# Mutations in a nanobody against a YCII-related protein

The target is a YCII-related domain-containing protein from Actinomycetes.

Target sequence: MFVITLSYVADLDRIDEAMDDHREWVDGQFEDGVFVASGAMVPRTGGVILAAGLERPELEARLALDPFQQKGLAEYTIVEFAPRKVVPGLERLQA

Starting nanobody, numbered sequentially along its chain: QVQLQESGGGLVQPGGSLRLSCAASGTTISDSILGWYRQAPGKERELVASILDGDKTLYAESVEGRFTISRDNVKNTLYLQMNSLKPEDTAMYYCRDFDSESWGQGTQVTVSS

In silico complex, binder last:
């Protein structure tokens, strides 16, 4: 399972101009079943993505097509962890 | 160790086509996650196409419908078919194996009238 943080490295005006393309890309990852959650940081300095059901090489190939990555608008950090404990109903995150 | 060697680059007019090849050794590409990156002068490397397990393909929006990634498991070779080429496609093109984190040396594609 992965926690991805993206930190904005451009002005919010440039981020906002690309936001629709980014969200369309994010939606595609949810449709493929590889993203579990995504959202903006508070305060709004970036975003956080939770991904599961794939290995790191596939995750990296998918992230490399994010419009924010391709336009140089954000920097990414990937943390992999093995979920030891999940709430009832989320056991598929442990696979 | 994985070794990747690109070929097939060259000079082509706008609207033309090229097919890039990436010959692999030290790995079997049939189960690898592979991609084509490009780097234009003064720009960072960007992924343009990737092929995943089960031959699912991903494309950057800028090349979708024009470029096709494929592999030949018998020849252990990755391909990029590039159609309807534009001046914006001018770049050094690199093969990448995401599993071994290996890169090729690159092949130059120049689209100019």
């Amino acid at each position: 399972m992965f926690v991805i943080t993206l930190s904005y490295v451009a002005d919010l005006d440039r981020i906002d101009e690309a936001m629709d393309d980014h969200r369309e890309w994010v939606d595609g990852q949810f449709e493929d079943g590889v993203f579990v959650a995504s959202g903006a940081m508070v305060p709004r300095t970036g975003g956080v993505i939770l991904a599961a059901g794939l290995e790191r090489p596939e995750l990296e190939a998918r992230l490399a097509l994010d419009p924010f990555q391709q336009k140089g608008l954000a920097e990414y950090t990937i943390v992999e962890f093995a979920p030891r404990k999940v709430v009832p109903g989320l056991e598929r995150l442990q696979a | 160790q994985v070794q990747l060697q690109e070929s097939g680059g060259g000079l082509v007019q706008p609207g033309g086509s090229l097919r890039l090849s990436c010959a692999a050794s030290g790995t079997t590409i049939s189960d690898s996650i592979l991609g084509w990156y490009r780097q234009a002068p003064g720009k960072e490397r960007e992924l343009v196409a990737s092929i995943l397990d089960g031959d699912k393909t991903l494309y950057a929006e800028s090349v979708e419908g024009r470029f096709t990634i494929s592999r030949d498991n018998v020849k252990n070779t990755l391909y990029l078919q590039m159609n309807s080429l534009k001046p914006e496609d001018t770049a050094m093109y690199y093969c990448r194996d995401f599993d071994s984190e290996s890169w090729g040396q690159g092949t130059q594609v120049t689209v100019s009238s």

All structures and changes in binding described here are model predictions, and none has been measured.

Round 1. With asparagine in place of Asp31 in the binder's CDR1 and serine in place of Asp99 in CDR3, predicted affinity increases. Position 31 makes no lasting contact with the target in either form. Asp99 rests against target Pro57, which the smaller serine only grazes. No contact is gained, but shedding two negative charges may help beside a target helix bearing Glu58 and Glu60. The mutations cannot be credited separately, and both enter the working design.

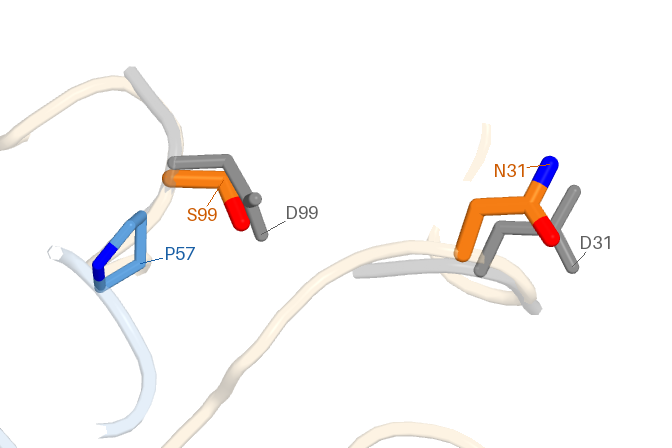
Serine in place of Asp99 and asparagine in place of Asp31, with old side chains gray, new ones orange and target Pro57 blue. The close-ups each come from a single predicted structure, whose polar contacts are dashed; the text goes by what most predictions agree on, which may be fewer bonds.

Round 2. Tyrosine in place of Phe98 and phenylalanine in place of Ser99, both in CDR3, send computed binding sharply down. In the working design, Phe98 lies across target Pro57, Glu60 and Ala61, while Ser99 skims Pro57. The variant cannot be placed reliably on the target, so its contacts are unknown. A hydroxyl on a largely nonpolar patch could be costly, as could a bulky neighboring ring. The pair is dropped.

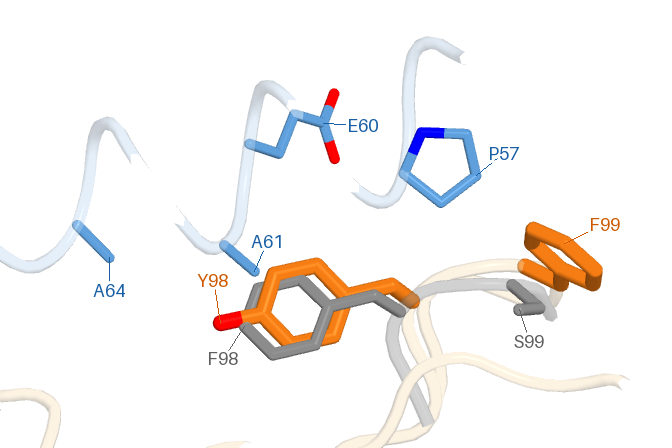
Tyrosine in place of Phe98 and phenylalanine in place of Ser99, with target Pro57, Glu60, Ala61 and Ala64.

Round 3. Phenylalanine in place of Leu58 in the binder's CDR2 is computed to be strongly unfavorable. The leucine sits against target Arg62 and Leu65, where it can meet the hydrocarbon parts of both side chains. With phenylalanine, no dependable binding arrangement emerges. Since both residues are hydrophobic, the likely difficulty is the size and flat shape of the ring. Leu58 stays.

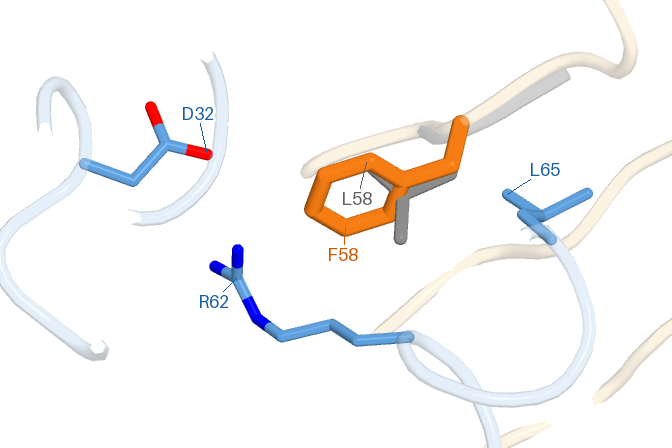
Phenylalanine in place of binder Leu58, with target Asp32, Arg62 and Leu65.

Round 4. The binder takes alanine in place of Leu52 in CDR2 and alanine in place of Ser99, and predicted affinity decreases steeply. Leu52 leans on target Glu58, whereas Ser99 has only a glancing contact with Pro57. The variant's position is uncertain. Removing most of the leucine side chain seems the larger disturbance, though this pair cannot establish that. Neither mutation is kept.

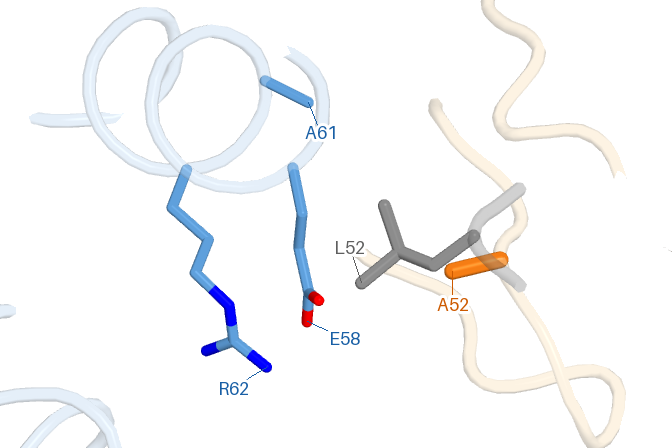
Alanine in place of Leu52, with target Glu58, Ala61 and Arg62.

Round 5. With glutamine in place of Ile33 in CDR1, computed binding goes far down. Isoleucine nestles against target Pro57 and Glu58, and the model finds no convincing complex with glutamine. The proline ring offers no hydrogen-bond partner for an amide, so a longer, polar side chain probably suits this spot less well than a compact hydrocarbon. The working design is unchanged.

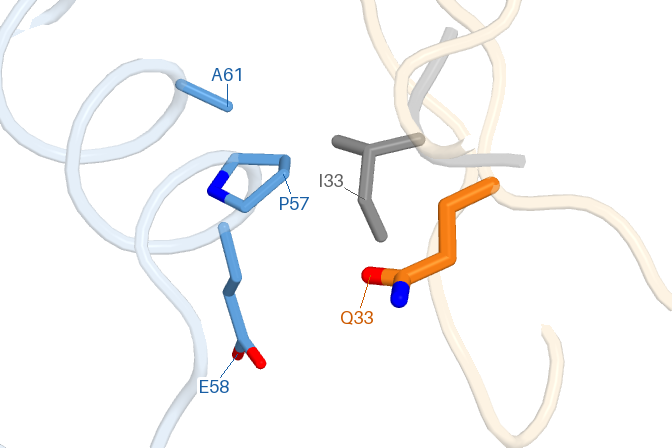
Glutamine in place of Ile33, with target Pro57, Glu58 and Ala61.

Round 6. Leucine in place of Tyr59 in CDR2, together with alanine in place of Phe98, is computed to be highly unfavorable. Binder Tyr59 only brushes target Leu65, but Phe98 covers Pro57, Glu60 and Ala61, a span beyond the reach of a methyl group. The variant has no trustworthy placement. Losing the phenyl ring is a plausible cause, although Tyr59 may also support the nanobody's own structure. Both mutations are discarded.

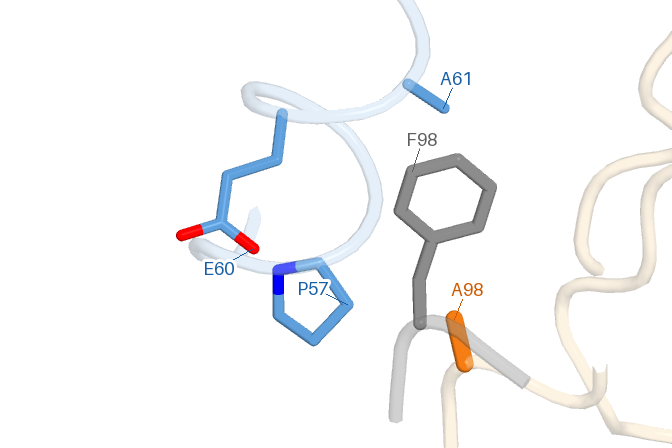
Alanine in place of Phe98, with target Pro57, Glu60 and Ala61.

Round 7. Predicted affinity decreases greatly with tyrosine in place of Leu52. The leucine's contact with target Glu58 gives way to an unresolved interface. Tyrosine could in principle donate a hydrogen bond to glutamate, but its long, rigid side chain may not fit where leucine does. Leu52 is retained.

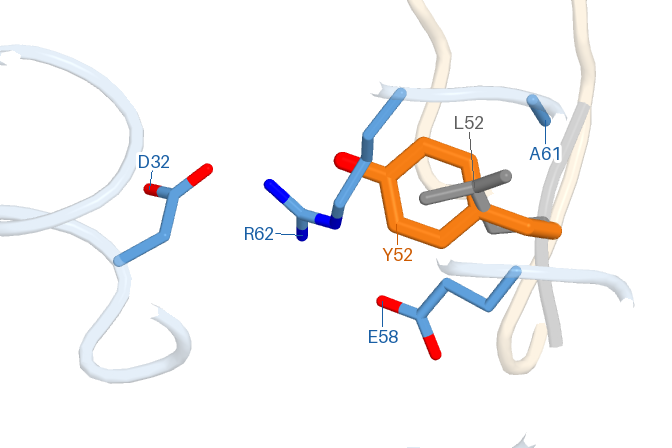
Tyrosine in place of Leu52, overlaid on the working design's pose, with target Asp32, Glu58, Ala61 and Arg62.

Round 8. Threonine in place of Leu52 makes computed binding go down sharply. The model cannot settle on how this variant sits. Threonine is shorter and more polar than leucine, and may cover less of the hydrocarbon stem of target Glu58. Taken with the tyrosine result, this suggests that the position favors a medium-sized nonpolar side chain, despite facing an acid. The working design keeps its leucine.

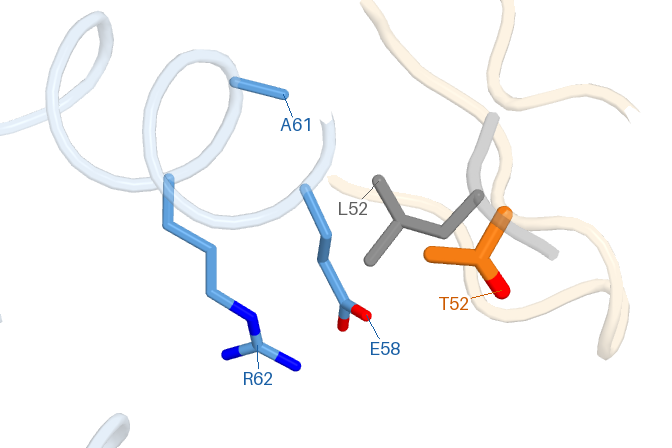
Threonine in place of Leu52, with target Glu58, Ala61 and Arg62.

Round 9. Arginine in place of Ser50 in CDR2, combined with tyrosine in place of Ser99, brings a large decrease in predicted affinity. The two serines touch the target lightly, at Ala61 and Pro57 respectively, and the variant yields no credible complex. A light contact need not mean spare room, and either large replacement could crowd the helix. Both serines remain.

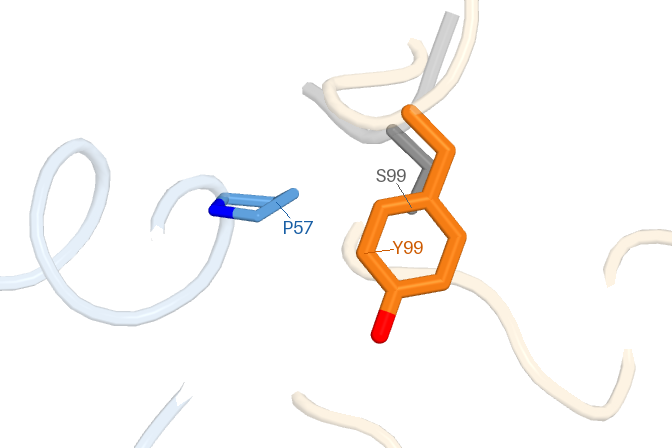
Tyrosine in place of Ser99, overlaid on the working design's pose, with target Pro57.

Round 10. Glycine in place of Ser99 leaves computed binding essentially unchanged. Glycine grazes target Pro57 much as serine does, which suggests that the serine hydroxyl contributes little. With no clear gain, the working design keeps serine.

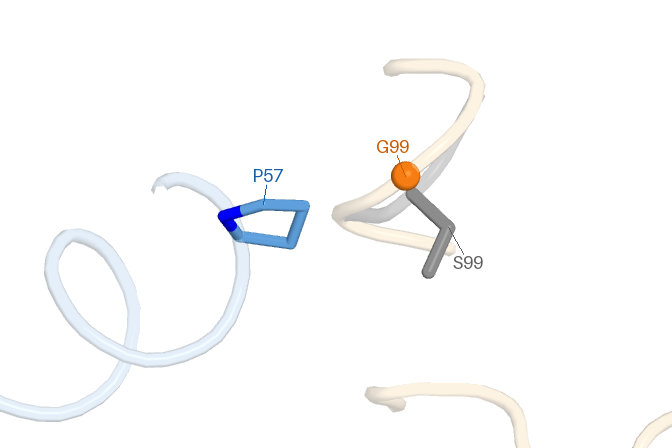
Glycine in place of Ser99, with target Pro57.

Round 11. With valine in place of Ile33 and valine in place of Phe98, predicted affinity decreases. Val33 preserves the contacts with target Pro57 and Glu58. Val98 still reaches Pro57 but loses Glu60 and Ala61. A potentially repulsive approach of binder Glu101 to target Glu60 also disappears, without rescuing the result. The reduced coverage points to position 98, though the pair alone cannot prove it. The variant is set aside.

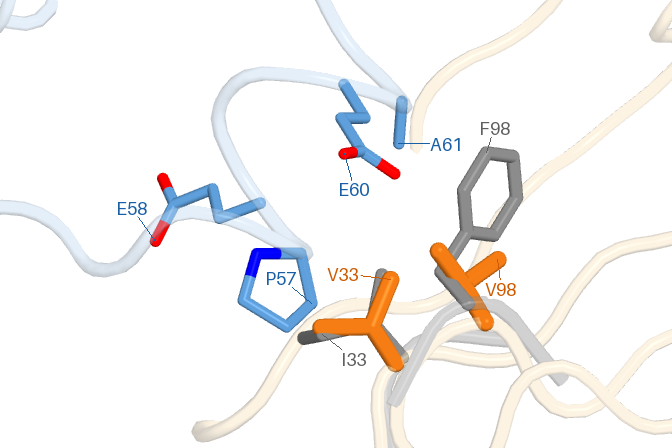
Valine in place of both Ile33 and Phe98, with target Pro57, Glu58, Glu60 and Ala61.

Round 12. Arginine in place of Ser50 and glutamate in place of Tyr59 are together computed to be very unfavorable. The original residues make marginal contacts with target Ala61 and Leu65 respectively, and the variant's orientation is undetermined. Each mutation brings a charge close to a nonpolar side chain, where giving up bound water could be costly. Arg50 recurs from round 9, again with a partner, so its own effect is unknown. Neither change is adopted.

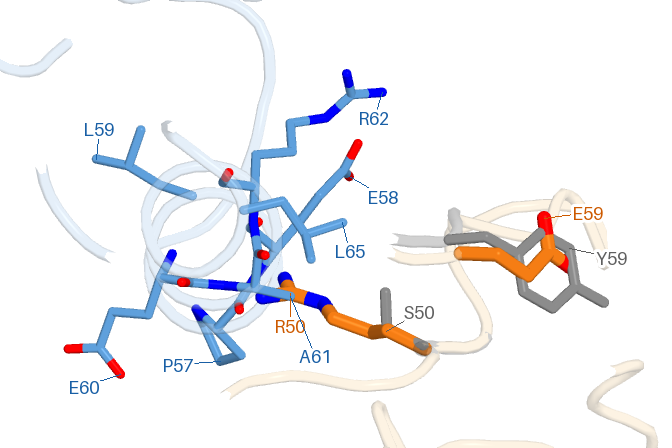
Arginine in place of Ser50 and glutamate in place of Tyr59, overlaid on the working design's pose, with the target stretch from Pro57 to Arg62 and Leu65.

Round 13. Computed binding goes steeply down with glycine in place of Ser50 and tyrosine in place of Phe98. Ser50 skims target Ala61, and Phe98 spans Pro57, Glu60 and Ala61, but no reliable contacts can be read for their replacements. Tyr98 has now accompanied a large loss twice, which casts suspicion on its hydroxyl, although glycine could also loosen the backbone at the base of CDR2. The working design stands.

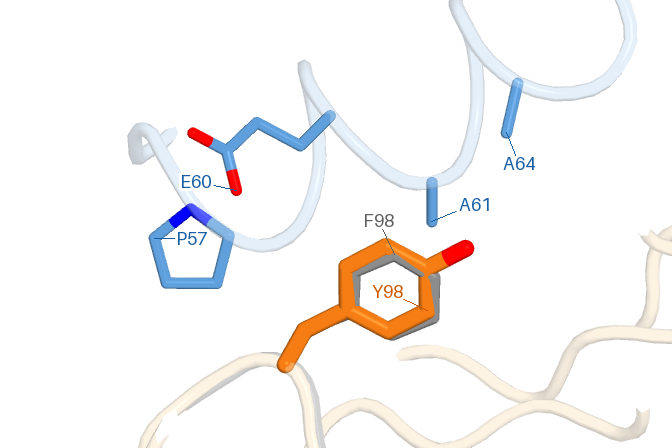
Tyrosine in place of Phe98, with target Pro57, Glu60, Ala61 and Ala64.

Round 14. Arginine in place of Lys56 in CDR2 leaves predicted affinity about level. Lysine forms a salt bridge with target Asp32. Arginine pairs with target Glu58 instead and comes close to the positive charge of target Arg62, while binder Asp53 now approaches the negative Glu58. One salt bridge is thus traded for another, and the new like-charge neighbors may cancel any benefit. Lys56 is kept.

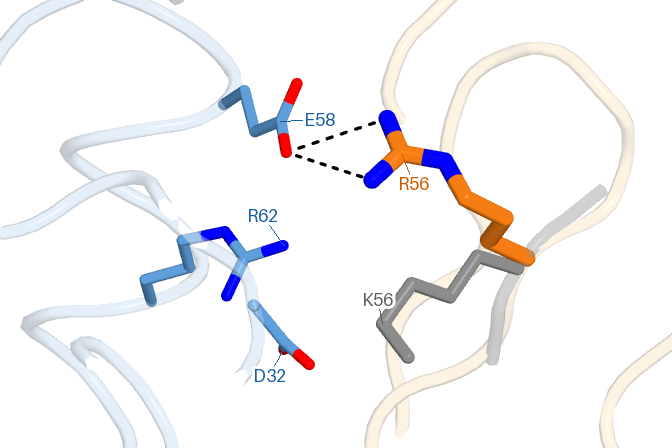
Arginine in place of Lys56, with target Asp32, Glu58 and Arg62.

Round 15. Tyrosine in place of Ser50 and tryptophan in place of Leu52 cause a major decrease in predicted affinity. The serine's slight contact with target Ala61 and the leucine's fuller one with Glu58 give way to an ill-defined complex. Two large rings so close together probably overfill the space against the helix, in keeping with round 7. Neither is carried forward.

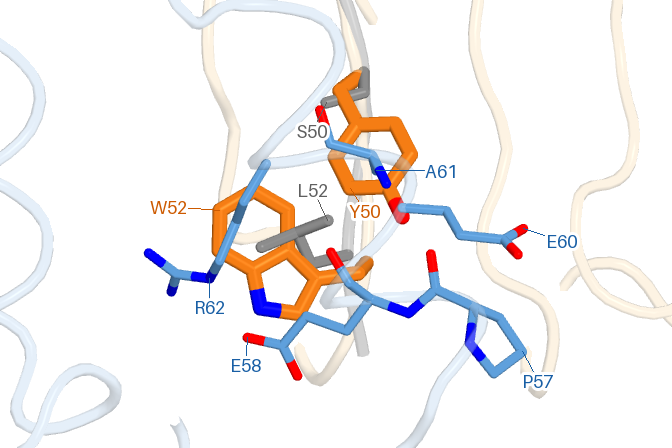
Tryptophan in place of Leu52 and tyrosine in place of Ser50, overlaid on the working design's pose, with target Pro57, Glu58, Glu60, Ala61 and Arg62.

Round 16. With valine in place of Ile33, computed binding goes up. Valine meets the same target residues, Pro57 and Glu58, so the contacts do not explain the gain. Its branched, nonpolar side chain, one carbon smaller, may simply fit more comfortably. Round 11 differs from this variant only by Val98, which ties that earlier decrease to the replacement of Phe98. Val33 joins the working design.

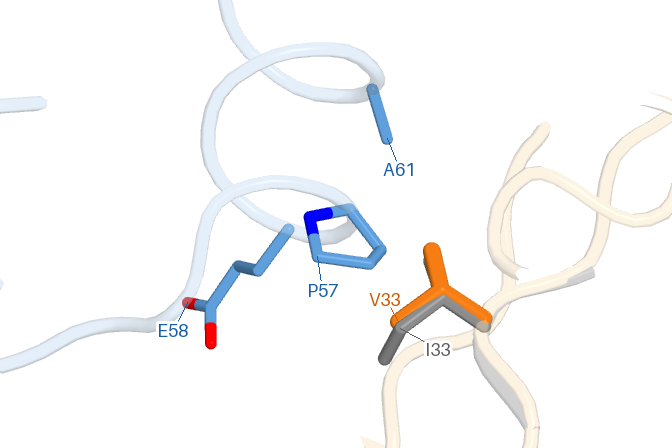
Valine in place of Ile33, with target Pro57, Glu58 and Ala61.

The best design overall carries Asn31, Val33 and Ser99. Its predicted affinity is much higher than that of the starting nanobody, and its interface is modelled with moderate confidence.

Final sequence: QVQLQESGGGLVQPGGSLRLSCAASGTTISNSVLGWYRQAPGKERELVASILDGDKTLYAESVEGRFTISRDNVKNTLYLQMNSLKPEDTAMYYCRDFSSESWGQGTQVTVSS

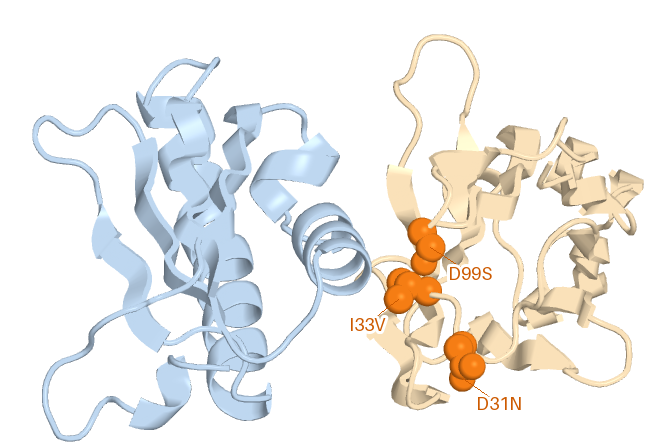
The final complex, with the target pale blue, the binder pale orange and side chains that differ from the start shown as orange spheres.

The predictions favor a binder that lays closely fitted nonpolar side chains along the target's helical surface from Pro57 to Leu65. Binder position 33 does best with valine against Pro57 and Glu58, and position 98 with phenylalanine across Pro57, Glu60 and Ala61. Leucine is preferred at binder positions 52, against Glu58, and 58, against Arg62 and Leu65. Framework Leu47, never varied, contacts target Ala61, Ala64 and Leu65 and makes a backbone hydrogen bond to Gln70. At position 56, lysine or arginine supplies a salt bridge, and at position 99 serine and glycine serve about equally.

The predictions argue against glutamine at binder position 33, tyrosine or threonine at 52, phenylalanine at 58 and valine at 98. Bulky residues at 50 and 99, tyrosine at 98 and replacements of Tyr59 also look risky, though they appear only in paired mutations. Binder Glu61 and Glu101 remain near target Asp21 and Glu60 respectively, and whether removing those charges would help is untested. Although this surface carries several acids, the modelled preference at its center is for hydrocarbon of the proper size and shape.